# Reading an antibody interface on a streptococcal DUF2969 protein

The starting design is an antibody Fv set against a DUF2969 domain-containing protein from Streptococcus. All structures and binding effects described here are computed predictions, not measurements.

Target: MSKKDKKITVEIVEGKVNLSNSEVNGFQLKIGRKVIGSIVEMDEKFAVVQNNDVLSFHKSMDLAVSNIIEKYNLNH

Starting design: VH: QVQLLQSGAELVRPGSSVKISCKASGYTFTDYKMHWVKQRPGQGLEWIGQIDPEDGETHYNGNFRDKATLTADKSSSTAYMHLSSLTSEDSAVYFCARLVTGLNADDYWGQGTLVTVSA VL: DIQMTQSPASLSVSVGETVTITCRASENVYLFLIWYQQKQGKSPQLLVYATSKLADGVPSRFSGSGSGTQYSLKINSLQSEDFGSYYCQHNLGYRLTFGAGTKLEIK

In silico complex, binder last:
Amino acid sequence: MSKKDKKITVEIVEGKVNLSNSEVNGFQLKIGRKVIGSIVEMDEKFAVVQNNDVLSFHKSMDLAVSNIIEKYNLNH
Amino acid sequence: QVQLLQSGAELVRPGSSVKISCKASGYTFTDYKMHWVKQRPGQGLEWIGQIDPEDGETHYNGNFRDKATLTADKSSSTAYMHLSSLTSEDSAVYFCARLVTGLNADDYWGQGTLVTVSA
Amino acid sequence: DIQMTQSPASLSVSVGETVTITCRASENVYLFLIWYQQKQGKSPQLLVYATSKLADGVPSRFSGSGSGTQYSLKINSLQSEDFGSYYCQHNLGYRLTFGAGTKLEIK
């Protein structure tokens, strides 16, 4: 297990997110310099975005954040 | 077993300084952030700051920026907090703590160090 | 810095009652919300992390909830060992903040 996983400090910052070959305004979840997930608000839903694609939609920002964190925990 | 053992109580005069130690054992010291927390008698908890013992990076509550300085000694697995220009407002118990992250449930607290600033 | 407004400041209640303590953050903390219990003369102890997850050994009469800026700790069927002080804290980002605390006195 890497030392970064033991010292997790999650930041959420506004920033550009690549989606469908465009840049849109959104949010990035970061641990240190690593972006662990991105979120774009569309039509009153919150899309979790990775590698230019939407992975899931959520009814609230909190749920989208939780989704990213849970996936991160499962893979680390 | 994880243990954070703090230095003993201090009785000091206004205008002086104090350095509190927090010796960690039972885990790899440089793998976790160390936090410091103030509690005046009969009052609530107040976060002072944190340090990453690996590289010495610090973050402070703005109210403590000119009051507290956090350092860590990797070779002795000991974190330090230096408090300067002491006043009666600095009389408190000070805790070191390895706080939970948003991703796990383990926290550990030192026993507290009483600092009394007496005119 | 994100401010945490905790209420009530104190409560005097009987064993067996249900208590709710609330905590409001000055901005969204996205479920990065923690509750501590502190007995007189002791270090704080973790009760709840990530808003609703109970720390190991914490009785199921404790529960946490909330979202956005509004969070709560509920104690059902209060026991005599539950007296003490309770604090919320957020841990989003590098700078943390505690609420002012709630003193829970058992009649």

Numbering runs sequentially along each chain, not by an antibody scheme. The heavy chain meets the target's loop from Lys6 to Thr9 and reaches its Ile69, Tyr72 and Asn73. The light chain covers the target's strand at Val10 to Ile12 and helix residues from Met61 to Ile69. Each candidate is compared with the parent, the best design so far.

## 1. CDR-L1

Light-chain Leu31 rests against Asp62 in the target's helix. What is Leu31Arg predicted to do to binding?

It impairs it severely, leaving no reliable pose. Arginine could in principle pair with aspartate, but its long, charged side chain may fit poorly here.

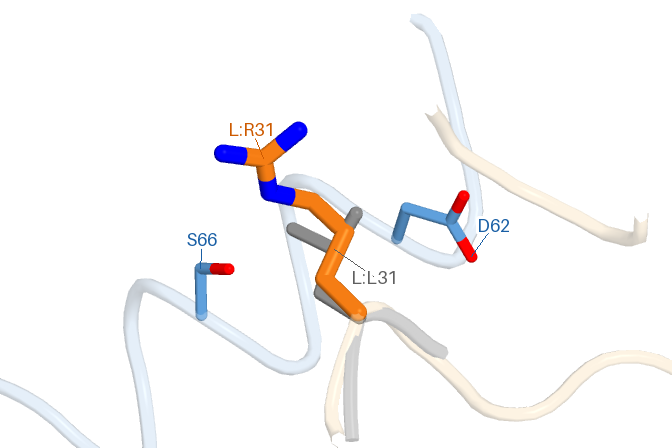
Light-chain Leu31Arg is overlaid on the parent's pose near target Asp62 and Ser66, with the old side chain gray, the new orange and target residues blue. The close-ups each come from a single predicted structure, whose polar contacts are dashed; some don't hold up in repeat predictions, and the text doesn't count them.

## 2. CDR-H1

Heavy-chain Lys33 lies against target Lys7 and hydrogen-bonds to Thr9. Which is predicted to bind more tightly, Lys33Trp or the parent?

The candidate, which becomes the parent. Tryptophan keeps both contacts. It probably offers Lys7 a broad aromatic face while removing a positive charge from beside it.

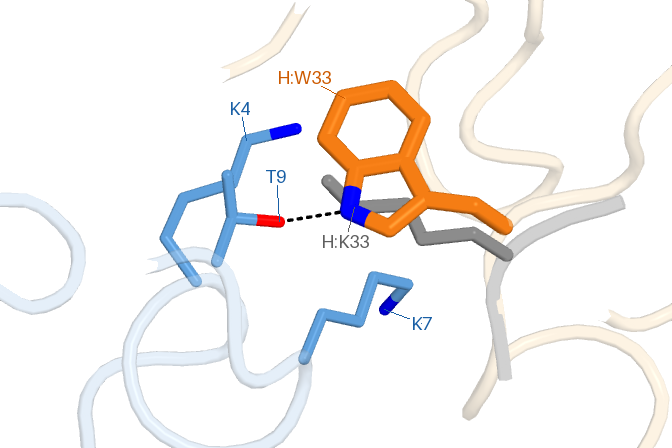
Heavy-chain Lys33Trp is shown with target Lys4, Lys7 and Thr9.

## 3. CDR-H2, CDR-H3 and CDR-L3

Heavy-chain Asp52 forms salt bridges with target Lys4 and Lys7, and heavy-chain Leu103 contacts target Ile8, Ile69, Tyr72 and Asn73. Light-chain Leu92 touches target Ile12. Would heavy-chain Asp52Glu/Leu103Gln with light-chain Leu92Trp bind better or worse?

Far worse, by prediction, with no dependable placement. Polar glutamine may suit the largely hydrophobic patch poorly, though the longer acid or bulky tryptophan could also be responsible.

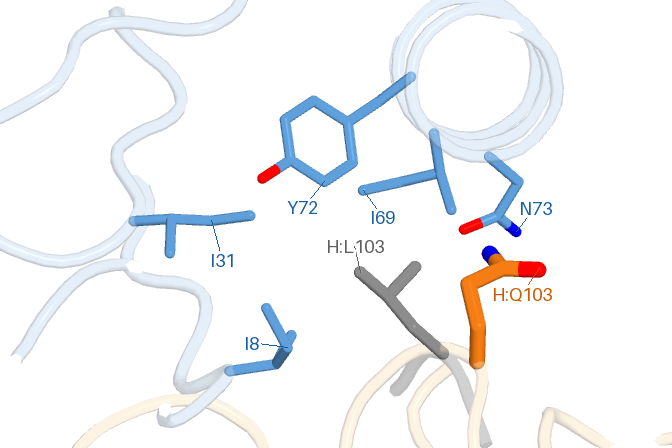
Heavy-chain Leu103Gln is overlaid on the parent's pose near target Ile8, Ile69 and Tyr72.

## 4. CDR-H3, CDR-L1 and CDR-L3

Heavy-chain Leu103 occupies that same patch. Light-chain Asn28 hydrogen-bonds to target Asp62, and light-chain Gly93 pairs backbone to backbone with target Val10. Does heavy-chain Leu103His with light-chain Asn28Gly/Gly93Phe weaken predicted binding?

Yes, greatly, and the pose is uncertain. Histidine adds polarity, glycine removes a hydrogen-bonding side chain, and phenylalanine may crowd the backbone pairing. Their effects cannot be separated.

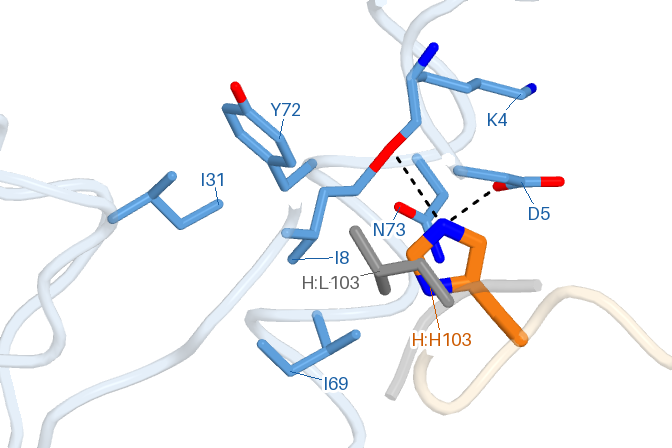
Heavy-chain Leu103His is shown with target Ile8, Ile69, Tyr72 and Asn73.

## 5. CDR-H3 and CDR-L1

Heavy-chain Val100 has no lasting contact, heavy-chain Leu103 covers the patch around target Ile69, and light-chain Leu31 touches target Asp62. Is heavy-chain Val100Gln/Leu103Ile with light-chain Leu31Ile neutral for binding?

No, it is predicted to be beneficial and is carried forward. Heavy-chain Ile103 keeps leucine's partners, while Gln100 makes no stable contact. Light-chain Ile31 adds target Val65 and Ser66, although framework Gly68 of that chain loses its backbone hydrogen bond to target Asp62. Broader helix packing may explain the gain, but no change is isolated.

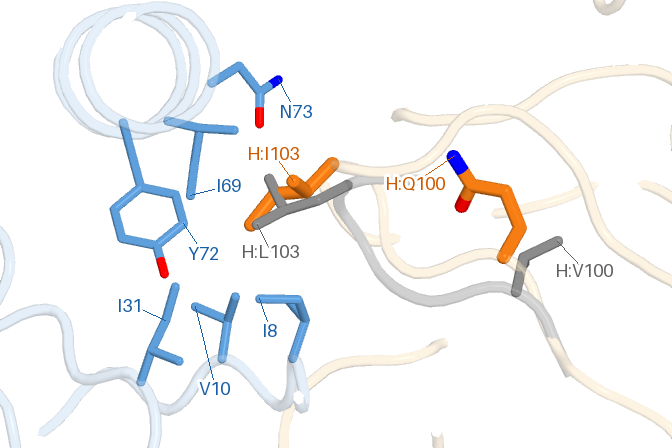
Heavy-chain Val100Gln/Leu103Ile is shown with target Ile8, Val10, Ile69 and Tyr72.

## 6. CDR-H3

Heavy-chain Thr101 sits against target Ile8. Suppose Thr101Gly were introduced: what would happen to binding?

It would probably weaken, so the parent stays. Glycine makes no persistent contact here, suggesting that the packing is lost with nothing to replace it.

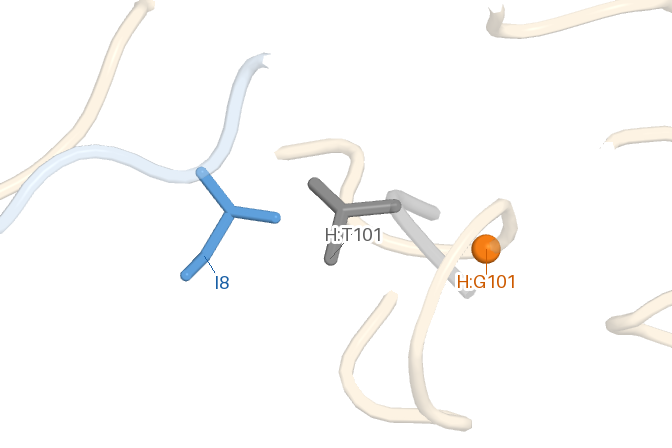
Heavy-chain Thr101Gly is shown beside target Ile8.

## 7. CDR-H2, CDR-H3 and CDR-L3

Heavy-chain Asp52 pairs with target Lys7, heavy-chain Ile103 covers the Ile69 patch, and light-chain Leu92 touches target Glu11 and Ile12. What should heavy-chain Asp52Thr/Ile103Ala with light-chain Leu92Glu do to binding?

Predicted binding falls sharply, and no convincing pose emerges. Plausible causes are the missing charge partner for Lys7, reduced hydrophobic cover and a new acid beside Glu11.

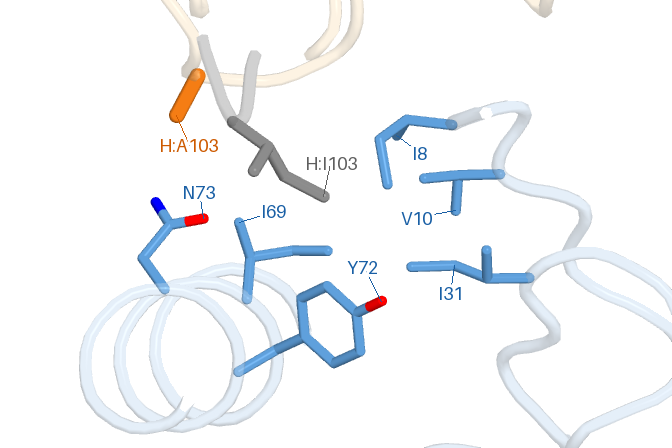
Heavy-chain Ile103Ala is overlaid on the parent's pose near target Ile8, Ile69 and Tyr72.

## 8. CDR-H2 and CDR-H3

Heavy-chain Asp52 and Asp55 form salt bridges with target Lys7 and Lys4, respectively, while heavy-chain Gly102 has no regular partner. Which should bind more tightly, Asp52Gln/Asp55Ser/Gly102Ser or the parent?

The parent, by a wide predicted margin; the candidate cannot be placed reliably. Removing two acids facing a lysine-rich loop is a likely cost, though the added serine at 102 may also matter.

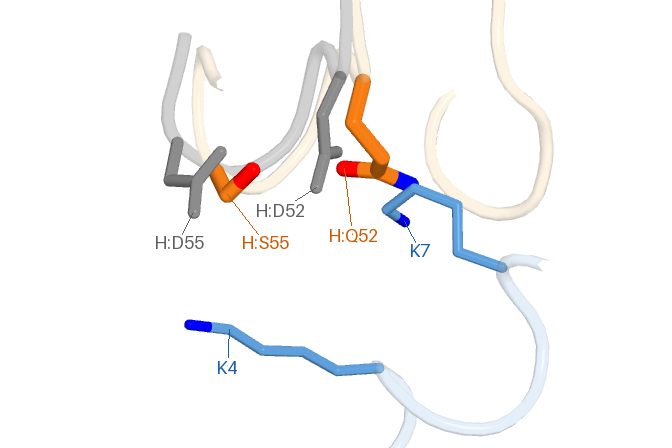
Heavy-chain Asp52Gln/Asp55Ser is overlaid on the parent's pose near target Lys4 and Lys7.

## 9. CDR-H3 and CDR-L3

Heavy-chain Gly102 holds no steady contact. Light-chain Leu92 touches target Glu11 and Ile12, and light-chain Gly93 bonds to the backbone of target Val10. Would heavy-chain Gly102Tyr with light-chain Leu92Ile/Gly93Arg bind better or worse?

Much worse, in the prediction, with no trustworthy pose. Two glycines gain large side chains, which may crowd the interface or distort the loops.

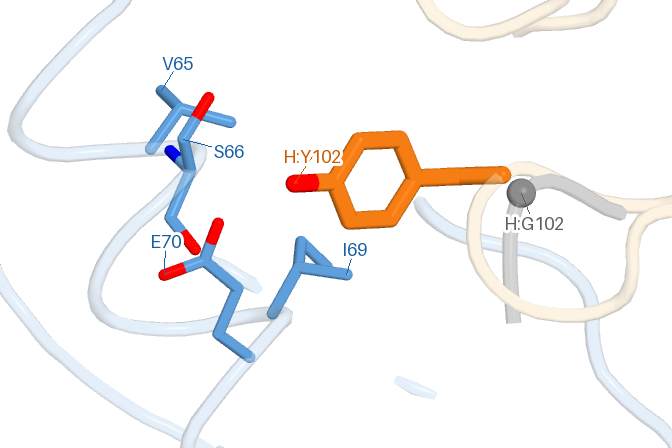
Heavy-chain Gly102Tyr is overlaid on the parent's pose near target Val65, Ser66, Ile69 and Glu70.

## 10. CDR-H1 and CDR-L1

Heavy-chain Asp31 only grazes target Lys6 and Lys7, whereas light-chain Ile31 packs against target Asp62, Val65 and Ser66. Does heavy-chain Asp31Gln with light-chain Ile31Asn make a weaker binder?

Yes, a much weaker one is predicted, and its placement is unclear. As with arginine earlier, a polar light-chain residue 31 may pack poorly on the helix, though the heavy-chain change could contribute.

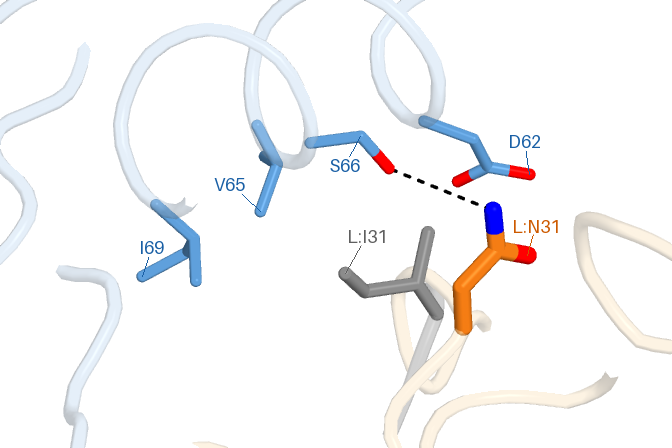
Light-chain Ile31Asn is shown with target Asp62, Val65, Ser66 and Ile69.

## 11. CDR-H3 and CDR-L3

Heavy-chain Thr101 contacts target Ile8; heavy-chain Ala105 and light-chain Leu96 have no lasting target contacts. Is heavy-chain Thr101Gly/Ala105Pro with light-chain Leu96Phe neutral?

No, predicted binding improves, and this becomes the parent. Heavy-chain Gly101 now forms a backbone hydrogen bond with target Ile8. Heavy-chain Glu57 gains a salt bridge to target Arg33, and light-chain Leu92 reaches target Val10.

Thr101Gly alone was unfavorable, so context matters. The proline and phenylalanine still make no steady target contact, but either or both may shape the loops so that glycine can pair.

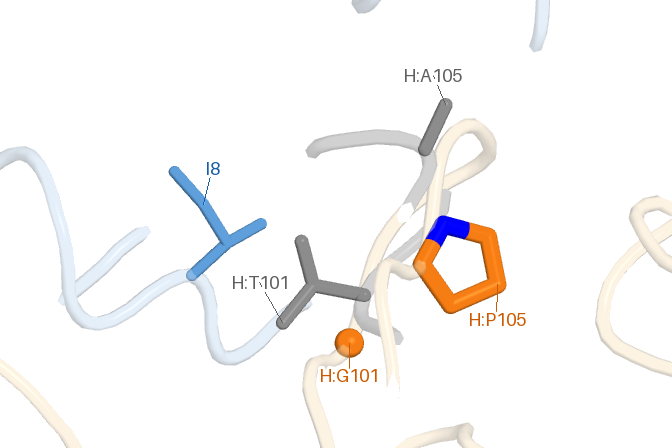
Heavy-chain Thr101Gly/Ala105Pro is shown with target Ile8.

## 12. CDR-H3

Heavy-chain Gly102 now brushes target Ile8 and Val10. Suppose Gly102Lys were introduced: how would binding respond?

It would likely weaken drastically, as no credible pose remains. This lone change suggests that the position needs glycine's small size or backbone freedom.

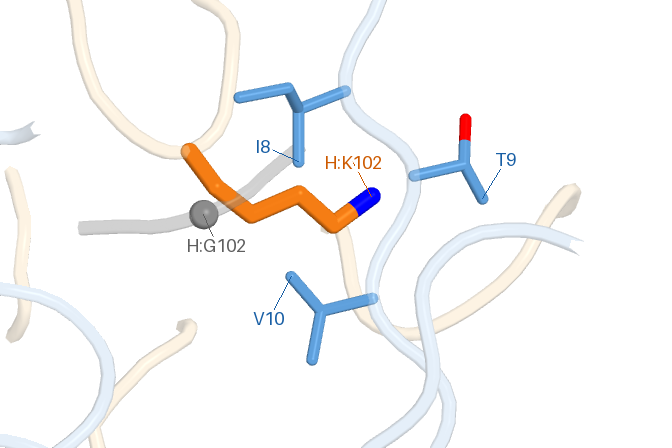
Heavy-chain Gly102Lys is shown with target Ile8, Thr9 and Val10.

## 13. CDR-H3

The parent's heavy-chain Gly102 still lies lightly against target Ile8 and Val10. What is Gly102Thr expected to do to binding?

It impairs it heavily. Threonine just grazes target Ile69, and heavy-chain Ile103 gains target Ile8 and Tyr72. However, the heavy-chain Gly101 backbone bond, the heavy-chain Glu57 salt bridge and light-chain Leu92's contact with target Val10 all vanish. Even a modest side chain seems to displace the loop.

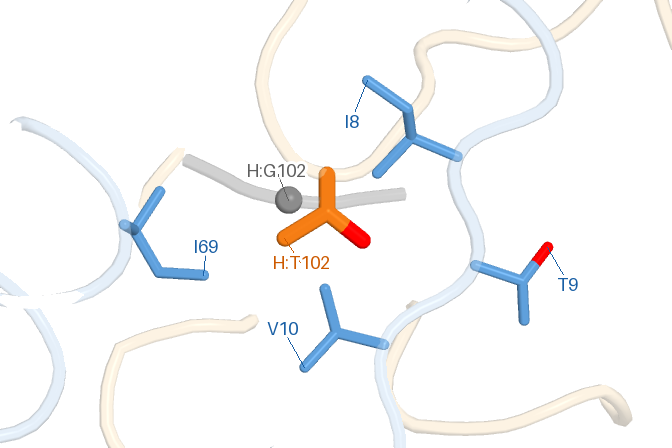
Heavy-chain Gly102Thr is shown with target Ile8, Val10 and Ile69.

## 14. CDR-H1 and CDR-H3

Heavy-chain Tyr32 skims target Lys7, and heavy-chain Gly101 bonds to the backbone of target Ile8. Which is predicted to bind more tightly, Tyr32Gln/Gly101Phe or the parent?

The parent, by far. Glutamine only brushes target Lys6 and Lys7. Phenylalanine packs against target Ile8 and Thr9 but lacks the backbone bond, apparently a poor trade, although losing tyrosine may also hurt.

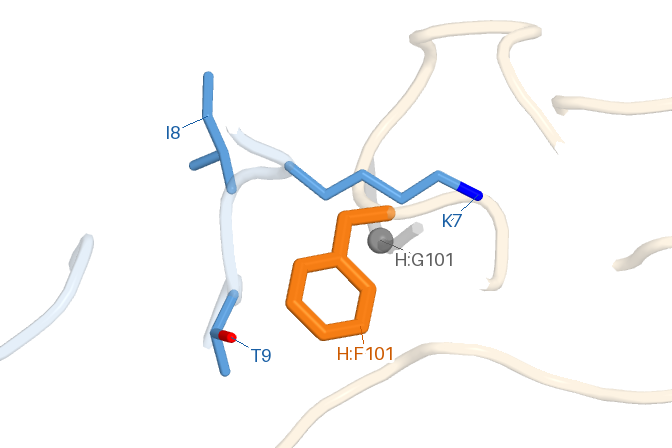
Heavy-chain Gly101Phe is shown with target Lys7, Ile8 and Thr9.

## 15. CDR-H1 and CDR-L1

Heavy-chain Asp31 forms a salt bridge with target Lys6, and light-chain Val29 has no stable contact. Would heavy-chain Asp31Thr with light-chain Val29Ile bind better or worse?

Better, by prediction, and both changes are kept. Threonine lies along target Lys4, Asp5 and Lys6 and makes backbone hydrogen bonds with Lys6 and Lys7. Heavy-chain Gln100 also bonds to the Lys6 backbone.

This pairing seems to outweigh the lost salt bridges, including those from heavy-chain Asp52 and Asp55 to target Lys4. Light-chain Ile29 gains no steady contact but could help indirectly.

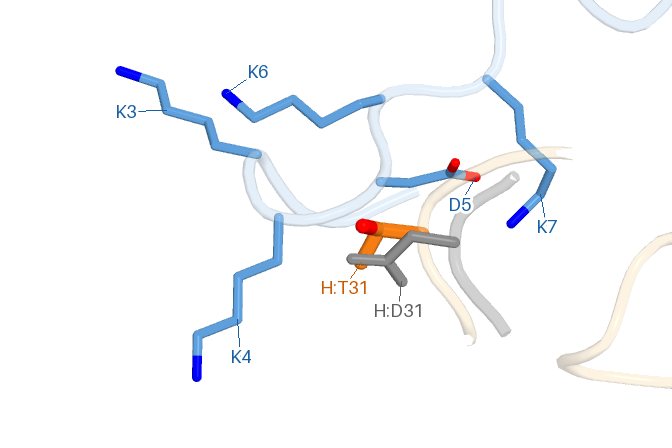
Heavy-chain Asp31Thr is shown with target Lys4, Asp5, Lys6 and Lys7.

## 16. CDR-H1, CDR-H3 and CDR-L1

Heavy-chain Thr31 follows target Lys4 to Lys7, and heavy-chain Gly101 pairs with target Ile8. Light-chain Tyr30 contacts target Ile12 and Met61. Does heavy-chain Thr31Tyr/Gly101Thr with light-chain Tyr30Trp weaken predicted binding?

Yes, markedly. Tyrosine keeps threonine's contacts, and tryptophan adds target Phe27. But heavy-chain Thr101 merely packs against Ile8, heavy-chain Gln100 loses its bonds to the target's Lys6 and Ile8 backbone, and heavy-chain Glu57 releases target Arg33. Disturbed CDR-H3 pairing is a plausible cause, though not isolated.

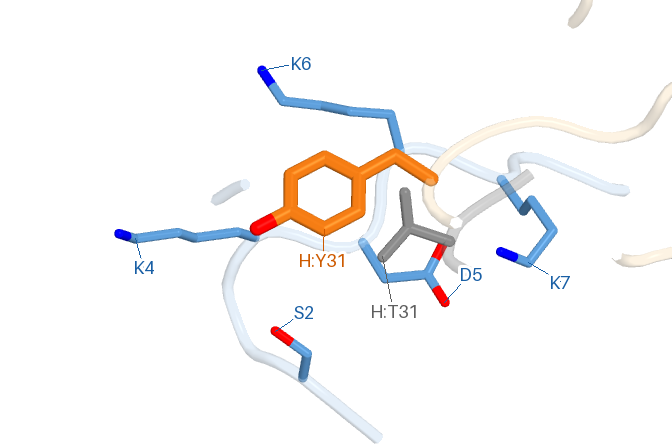
Heavy-chain Thr31Tyr is shown with target Lys4, Asp5, Lys6 and Lys7.

## 17. CDR-H3 and CDR-L3

Heavy-chain Gly101 and light-chain Gly93 bond to the backbones of target Ile8 and Val10, respectively. Light-chain Tyr94 covers target Thr9 and Glu11. Is heavy-chain Gly101Ala with light-chain Gly93Lys/Tyr94Val neutral?

No, it is predicted to be highly detrimental, with no well-defined pose. New side chains may obstruct both backbone pairings, while valine offers less surface than tyrosine.

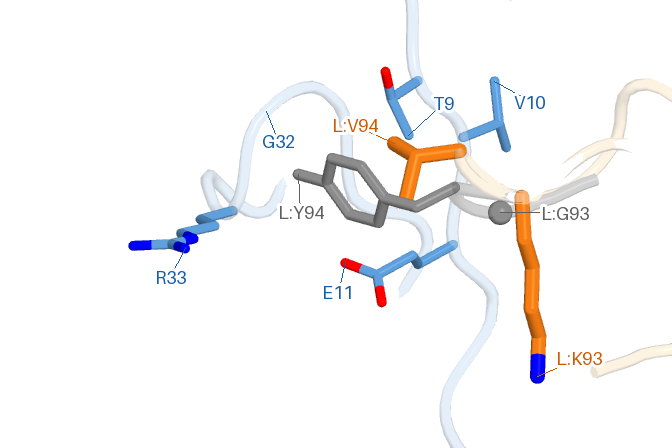
Light-chain Gly93Lys/Tyr94Val is overlaid on the parent's pose near target Thr9, Val10 and Glu11.

## What this target wants

Candidate 15 is the best overall, with a confidently modelled interface and far better predicted binding than the start. It carries heavy-chain Asp31Thr/Lys33Trp/Val100Gln/Thr101Gly/Leu103Ile/Ala105Pro and light-chain Val29Ile/Leu31Ile/Leu96Phe.

Final design: VH: QVQLLQSGAELVRPGSSVKISCKASGYTFTTYWMHWVKQRPGQGLEWIGQIDPEDGETHYNGNFRDKATLTADKSSSTAYMHLSSLTSEDSAVYFCARLQGGINPDDYWGQGTLVTVSA VL: DIQMTQSPASLSVSVGETVTITCRASENIYIFLIWYQQKQGKSPQLLVYATSKLADGVPSRFSGSGSGTQYSLKINSLQSEDFGSYYCQHNLGYRFTFGAGTKLEIK

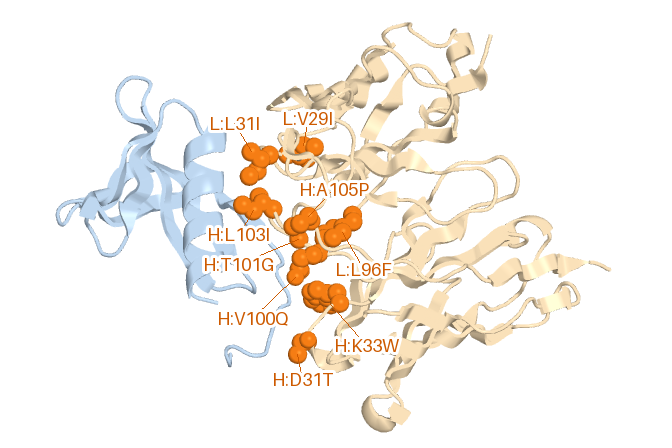
The final complex shows the target in pale blue, the binder in pale orange and side chains that differ from the start as orange spheres.

The predictions favor close pairing with the target's backbone from Lys6 to Val10, supplied by heavy-chain Thr30, Thr31, Gln100 and Gly101 and light-chain Gly93. Glycine at heavy-chain 101 is favored only in the company of Ala105Pro and light-chain Leu96Phe.

Around that pairing, they favor aromatic heavy-chain Trp33 and acidic Asp52 beside target Lys7, and heavy-chain Glu57 opposite target Arg33. Hydrophobic heavy-chain Ile103 and light-chain Tyr30, Ile31 and Phe32 cover the helix, while light-chain Leu92 and Tyr94 lie along the strand.

The clearest things to avoid are a side chain at heavy-chain 102 and arginine at light-chain 31. On weaker evidence from combined changes, the predictions also disfavor replacing heavy-chain Asp52 or light-chain Gly93, adding a side chain back at heavy-chain 101, and making heavy-chain 103 polar or small.